# Nanobody side chains at an ester cyclase interface

The target is an ester cyclase from Chloroflexota: MNAHVARTMQALKAWSAQDLESYRTLYHPDAVLYGFAPQPIDVESAMQFYRAFFAAFPDVHFETLDTVAEGDRIAMRYRVTGTHAGEFQGIPATGRAIDVQGITILHFRNGKVAERWQQLDLMSLLQQLGVVPG

The starting nanobody, numbered sequentially along the chain: QVQLQESGGGLVEAGGSLRLSCLGSGLISSFYSVGWFRQAPGKEREFVASIRLSSGSTNYADSVKGRFTISRDNAKNTVYLQMSSLKPEDTAVYYCAGERIFLPDVWGQGTQVTVSS

This is the structural model for those sequences.
């Protein structure tokens, strides 16, 4: 198994246990994350987002669907499911289910992620949460 | 559907001070950022100040540095813009905006600030 794949799977185990202190150790402190917002975000902003996400979707389930790795790069296709049971970025709890997929690409440098590009199915997410017509 | 509501605008003499408030109808402390923008008549909306809610890091437009301070009070679900040493060119409608991860930005309806000479 590619050492970066093993490290990533270990980090995703921590994420699935909602242990962001362990999960964040996957990244360099100054890593740059794309695809979360129109502009790139930092690690701390991503962790704050995940804290809010876990509070709003306490039953969240993460599933790795496909993994491709070569050298210092990993691409992973994933699925996230959960129930909108708490307030999330100003959206009151709706009781609605989410079931969304995405792809993320991780670039490693010196054993930690330096850059991440992710593309989540944002239209489905927005429709499922009732933010846009579905 | 979260809403942002600005308050604290009004008429003030040059050199004076005002404090604007931005209150969320839902919890805003988990937003990526909250910022203030302004639009004078006949001009494009321009950035004034922002605060990154993960870190508390602030950013300011050059035209307001040293005169305006953005801050937050998470217990009150409010972001503030303290404006001092106001000038007539600060006259504008001031908007609060919230930037969210994966979700559309949220904009308030604006509050008028008028600085008389």

All structures and outcomes here reflect how a computer model sees the interface, and none is a lab measurement.

## CDR3 and the neighbouring loops

The first mutant combines Leu53→Thr and Ile101→Arg. The binder's Leu53, in CDR2, only grazes target Gln48. Ile101, in CDR3, rests against target Phe36 and Phe49 and hydrogen-bonds through its backbone to target Gln89.

Predicted affinity is sharply down, so the starting design remains the incumbent, the best so far. The model cannot place the mutant reliably, leaving no new contacts to inspect. I suspect the arginine, since a charge is costly to bury against two phenyl rings, but the changes are not tested separately.

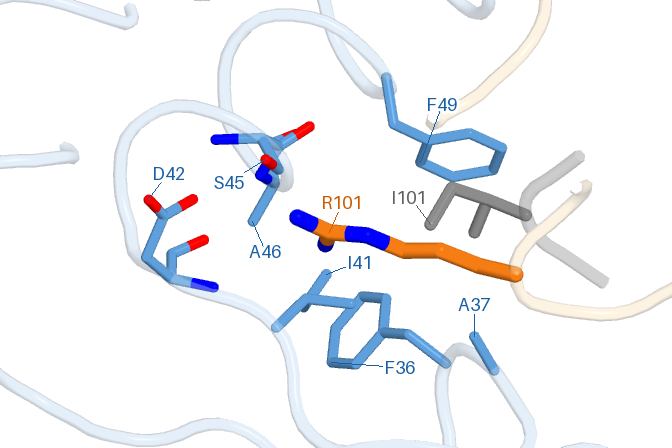
Ile101→Arg laid onto the earlier pose near target Phe36, Ile41 and Phe49, with the old side chain gray, the new one orange and target residues blue. The close-ups each come from a single predicted structure, whose polar contacts are dashed; the description keeps to bonds found in a majority of the models.

Next come Ser54→His and Leu103→Thr. The binder's Ser54 sits against Glu44, Ser45 and Gln48 on a target helix, hydrogen-bonding to Ser45 through its hydroxyl and to Gln48 through its backbone. Leu103 lies against target Phe88, Gln89 and Ile91.

Predicted recognition of the target is far poorer than in the incumbent, and no dependable pose emerges. Histidine may be too large for the serine's niche, while threonine offers less reach and less nonpolar surface than leucine. Either could be responsible.

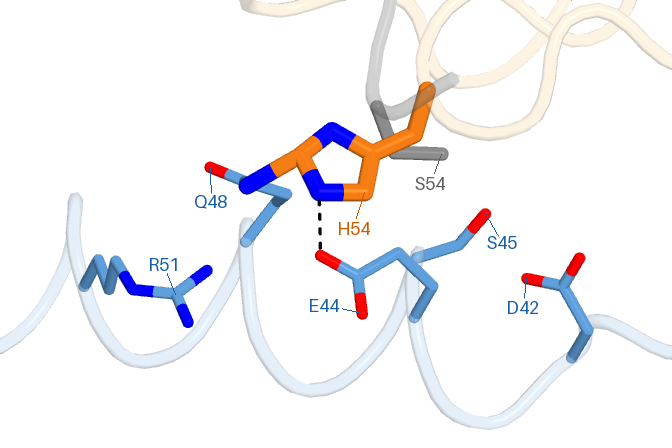
Ser54→His beside target Glu44, Ser45 and Gln48.

Another mutant carries Ser29→Tyr, Ile101→His and Leu103→Tyr. In CDR1, Ser29 makes a backbone hydrogen bond to target Gln48. The two CDR3 residues cover target Phe36 and Phe49 on one side and Phe88 and Ile91 on the other.

The computed strength of binding shrinks greatly, and the binding position is uncertain. Replacing two aliphatic side chains with flat, partly polar rings could spoil the fit of CDR3. The result says little about position 29 by itself.

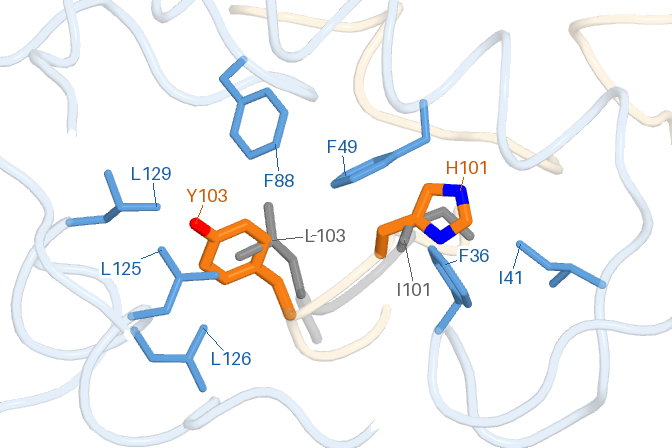
Leu103→Tyr and Ile101→His laid onto the earlier pose, with target Phe36, Phe49, Phe88 and Leu126.

Gly26→His and Pro104→Phe alter the edges of the interface. The binder's Gly26 brushes target Glu87 and Gly90, and Pro104 leans on target Val131.

This mutant is predicted to bind much less strongly, with no trustworthy pose. Glycine permits backbone angles that other residues resist, and proline restrains a loop, so the cost may lie in loop shape as much as in added bulk.

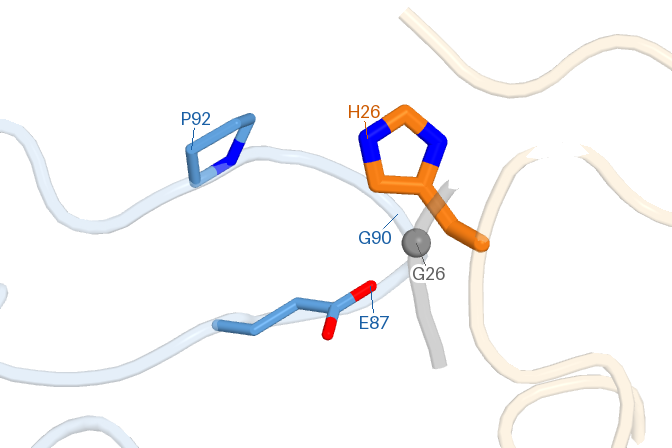
Gly26→His near target Glu87, Gly90 and Pro92.

Phe31→Leu is paired with Leu103→Thr. Both original binder residues touch target Gln89, and Leu103 also meets Phe88 and Ile91.

The affinity prediction falls steeply, and the model settles on no clear arrangement. Both changes shrink side chains around the same target loop, which plausibly loosens the packing. Thr103 has now appeared in two poor mutants, though never alone.

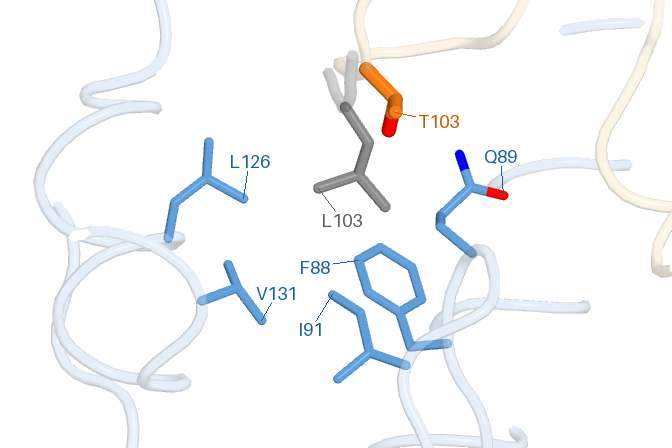
Leu103→Thr with target Phe88, Gln89 and Ile91.

Phe102→Gln is a single change. The binder's Phe102 nestles among target Phe36, Phe49, Gln118, Leu120 and Leu122, and its backbone hydrogen-bonds to the backbone of Phe36.

Modelled recognition is far below the incumbent's, and the pose is unresolved. Here the loss belongs to one position. Glutamine could in principle keep the backbone bond, so the likely problem is that a flexible, polar amide cannot replace a phenyl ring in a largely hydrophobic pocket.

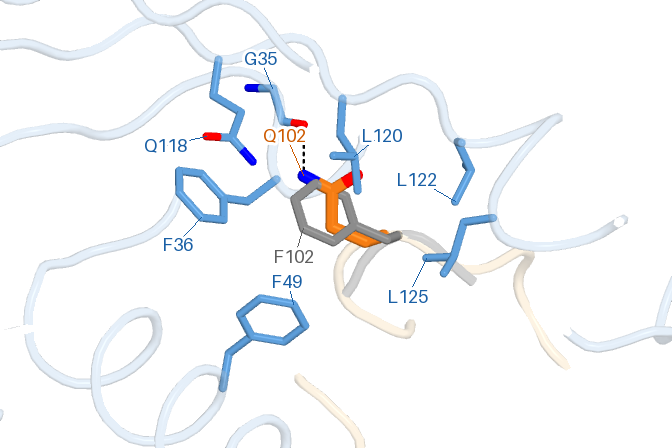
Phe102→Gln among target Phe36, Phe49, Gln118, Leu120 and Leu122.

## Along the target helix and the Glu87 loop

Leu27→Phe, Phe31→Lys and Ser54→Thr arrive together. The binder's Leu27 bonds through its backbone to target Glu87, Phe31 covers target Gln89, and Ser54 hydrogen-bonds to the helix at Ser45 and Gln48.

Predicted binding weakens greatly. Phe27 now lies on Gln89 without the bond to Glu87, Lys31 hardly reaches Gln48, and Thr54 touches Ser45 but makes neither of the serine's hydrogen bonds. The binder's Arg52 gains a bond to the backbone of target Pro40, evidently too little to compensate. Threonine's extra methyl may disturb the geometry, which would show that keeping a hydroxyl need not keep its bond, but all three positions lose something.

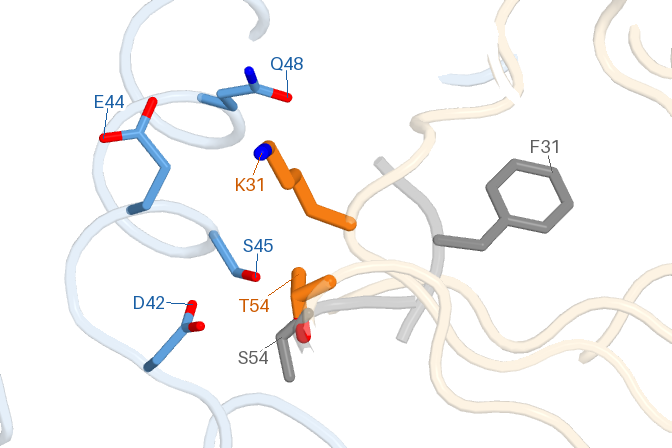
Ser54→Thr and Phe31→Lys, with the old binder laid onto the new pose near target Glu44, Ser45 and Gln48.

The next combination is Gly26→Phe, Ile101→Gln and Leu103→Tyr. Gly26 skims target Glu87 and Gly90, Ile101 contacts the Phe36 and Phe49 pair, and Leu103 contacts the loop from Phe88 to Ile91.

The mutant is expected to bind far less strongly, and its placement is unreliable. It repeats earlier themes: a ring in place of glycine, a polar group at 101 and a larger residue at 103. Any of these could contribute.

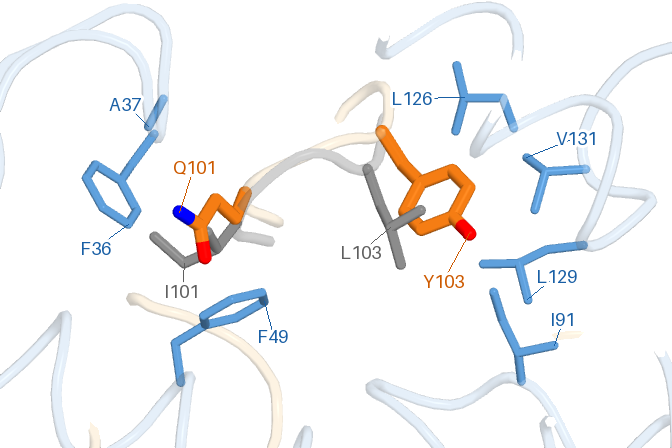
Leu103→Tyr and Ile101→Gln laid onto the earlier pose, with target Phe36, Phe49, Ile91 and Leu126.

Ser30→Glu changes one CDR1 residue. The serine makes only glancing contact with target Gln48, Ala52 and Gln89.

Predicted affinity goes up, and this mutant becomes the incumbent. Glu30 lies against Ala52 and Gln89 and hydrogen-bonds to the Gln89 backbone. The longer side chain apparently spans a gap that serine cannot, bringing an acceptor to the target's main chain. The gain comes even though the binder's Phe102 loses contact with target Gln118.

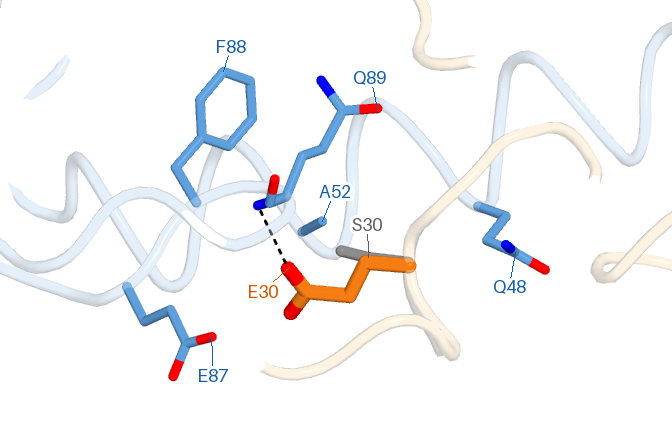
Ser30→Glu with target Gln48, Ala52 and Gln89.

On that Glu30 background comes Arg52→Glu. The binder's Arg52 forms a salt bridge with target Asp42 in the starting model, though in the incumbent it only brushes Asp42 and Ser45.

Predicted recognition is much poorer than the incumbent's. Glu52 puts a negative charge close to Asp42, and repulsion is the likely cause. The effects reach CDR1: Leu27 loses target Glu87, while Glu30 leaves target Ala52 and sits near Glu87, another like-charge pairing. The binder's Tyr32 does pick up target Ala37. Even a lightly touching residue can matter through its charge.

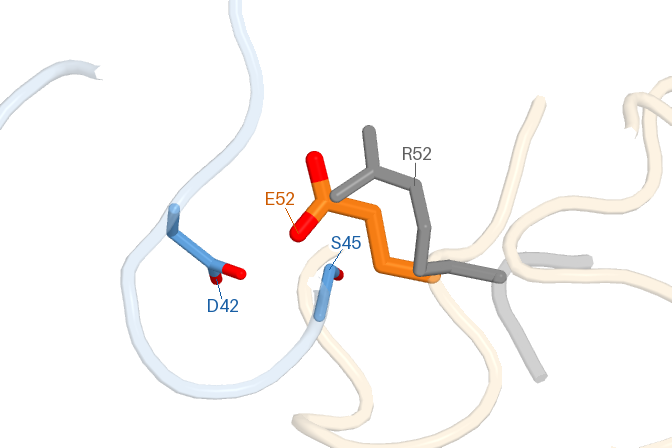
Arg52→Glu near target Asp42 and Ser45.

Ser29→Ala, Ser54→Gly and Pro104→Val form the next mutant. Both binder serines make backbone bonds to target Gln48, Ser54 also bonds to Ser45 and touches Glu44, and Pro104 rests on target Val131.

The modelled strength of binding drops a long way, and the nanobody shifts on the target. Gly54 keeps only the backbone bond, Ala29 just grazes Gln48 and target Ala52, and Val104 finds no consistent partner. Binder Val2 and Leu27 also let go of target Gly90 and Glu87. New contacts from Glu30, Tyr32 and Arg52 to target Gly90, Ala37 and Pro40, respectively, do not make up for it. Losing the serine hydroxyl and the proline's rigidity together may let the binder slide.

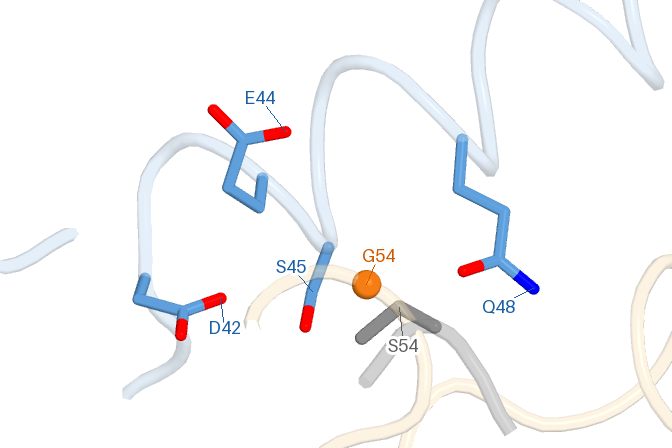
Ser54→Gly beside target Glu44, Ser45 and Gln48.

## Around target Gln89 and Glu87

Glu30→Arg and Arg100→Trp alter two binder residues that touch target Gln89 and hydrogen-bond to its backbone. Glu30 also contacts target Ala52.

This mutant is predicted to bind much less strongly. Arg30 forms a salt bridge with target Glu87, Trp100 still lies on Gln89, and Phe102 regains target Gln118. However, both bonds to the Gln89 backbone are gone, as are Leu27's hold on Glu87 and Phe31's on Gln89. An attractive new charge pair seems unable to pay for the network that is lost.

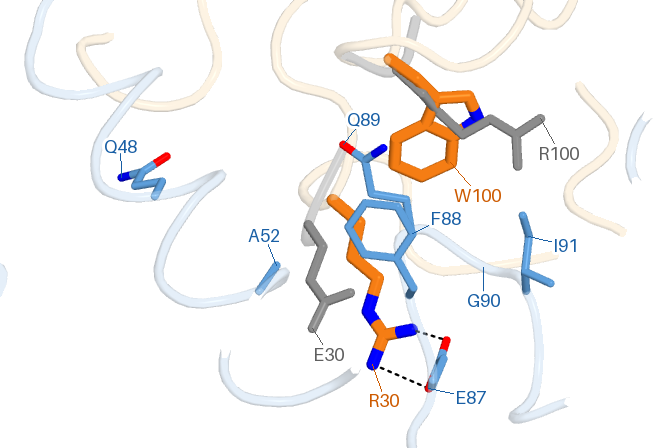
Glu30→Arg and Arg100→Trp with target Ala52, Glu87 and Gln89.

Glu30→Val is combined with Ile101→Asn. Glu30 links target Ala52 and Gln89, while Ile101 covers target Phe36 and Phe49.

Predicted affinity is heavily down, with no credible pose. Valine cannot make the glutamate's side-chain hydrogen bond, and asparagine is a poor partner for phenyl rings. Every replacement tried at 101 is more polar than isoleucine and belongs to a poor mutant, a consistent pattern, although none is isolated.

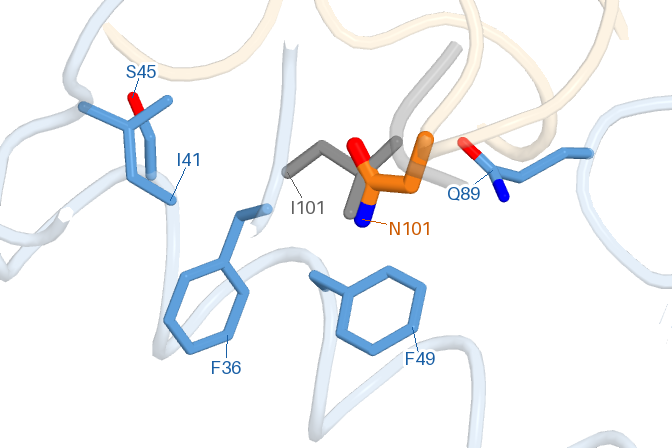
Ile101→Asn laid onto the earlier pose, with target Phe36, Phe49 and Gln89.

Leu27→Lys, Ser29→Tyr and Ser33→Thr all fall in CDR1. Leu27 touches target Glu87 and bonds to it through its backbone, Ser29 makes a backbone bond to target Gln48, and Ser33 has no lasting target contact.

Predicted recognition improves over the Glu30 incumbent, and all three changes carry forward. Lys27 and Tyr29 keep their predecessors' contacts, Thr33 stays clear of the target, and Phe102 touches target Gln118 again. These contacts do not really explain the gain. A positive charge near Glu87 may help, though no salt bridge appears. Since Tyr29 is tolerated here, its earlier poor showing more likely reflects the accompanying CDR3 changes.

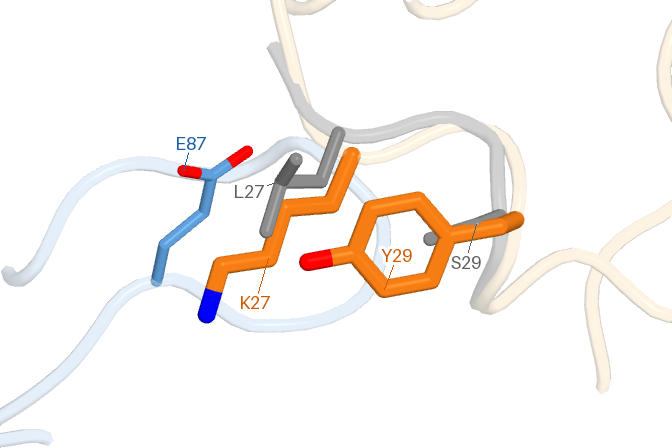
Leu27→Lys and Ser29→Tyr, with target Glu87.

Lys27→Arg comes with Leu53→Gln. Lys27 lies against target Glu87 and makes the backbone bond to it, while Leu53 only skims target Gln48.

The computed strength of binding grows, making this mutant the incumbent. Arg27 keeps the lysine's contacts and adds a salt bridge to Glu87 and a hydrogen bond to that residue's backbone. Gln53 remains peripheral. Arginine's broad guanidinium group can donate hydrogen bonds in several directions, so it is the likelier source of the gain, though the two changes are not separated.

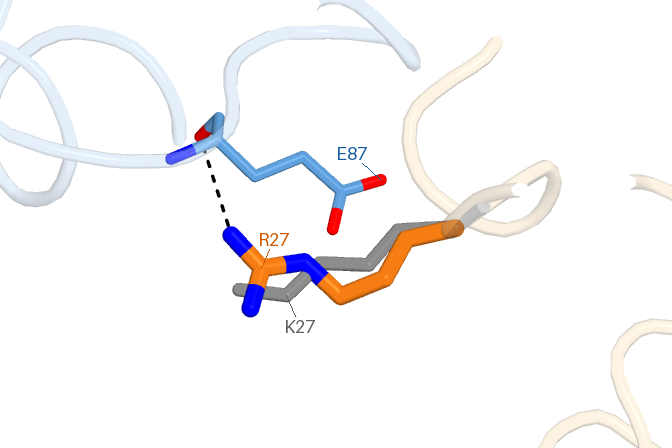
Lys27→Arg beside target Glu87.

## The whole interface

The best design overall carries Leu27→Arg, Ser29→Tyr, Ser30→Glu, Ser33→Thr and Leu53→Gln. It is predicted to bind far better than the start, and its interface is modelled with confidence.

Its sequence: QVQLQESGGGLVEAGGSLRLSCLGSGRIYEFYTVGWFRQAPGKEREFVASIRQSSGSTNYADSVKGRFTISRDNAKNTVYLQMSSLKPEDTAVYYCAGERIFLPDVWGQGTQVTVSS

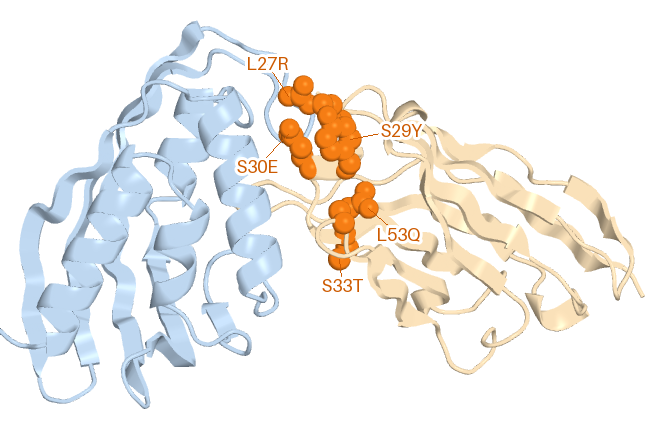
The final complex, with the target pale blue, the binder pale orange and side chains that differ from the start shown as orange spheres.

The predictions favor a hydrophobic CDR3 left as it is. The clearest case is binder Phe102, in the pocket lined by target Phe36, Phe49, Leu120 and Leu122. Evidence from combined changes also supports aliphatic Ile101 and Leu103 beside it, with Pro104 against target Val131.

Along the target helix, they favor a small hydroxyl at binder position 54 for Ser45, and Arg52 facing the nearby Asp42. Binder Tyr32, never varied, covers target Ile41 and Ser45. At the target loop from Glu87 to Ile91, they favor long side chains that hydrogen-bond to exposed backbone: Glu30 and Arg100 for Gln89, with Phe31 packed alongside, and Arg27 for Glu87, where it also pairs with the charge.

They disfavor polar replacements at binder positions 101 to 103, an acid facing target Asp42, and trading the bonds to the Gln89 backbone for a salt bridge elsewhere. More tentatively, they argue against bulky rings at 26 and against replacing Ser54 or Pro104.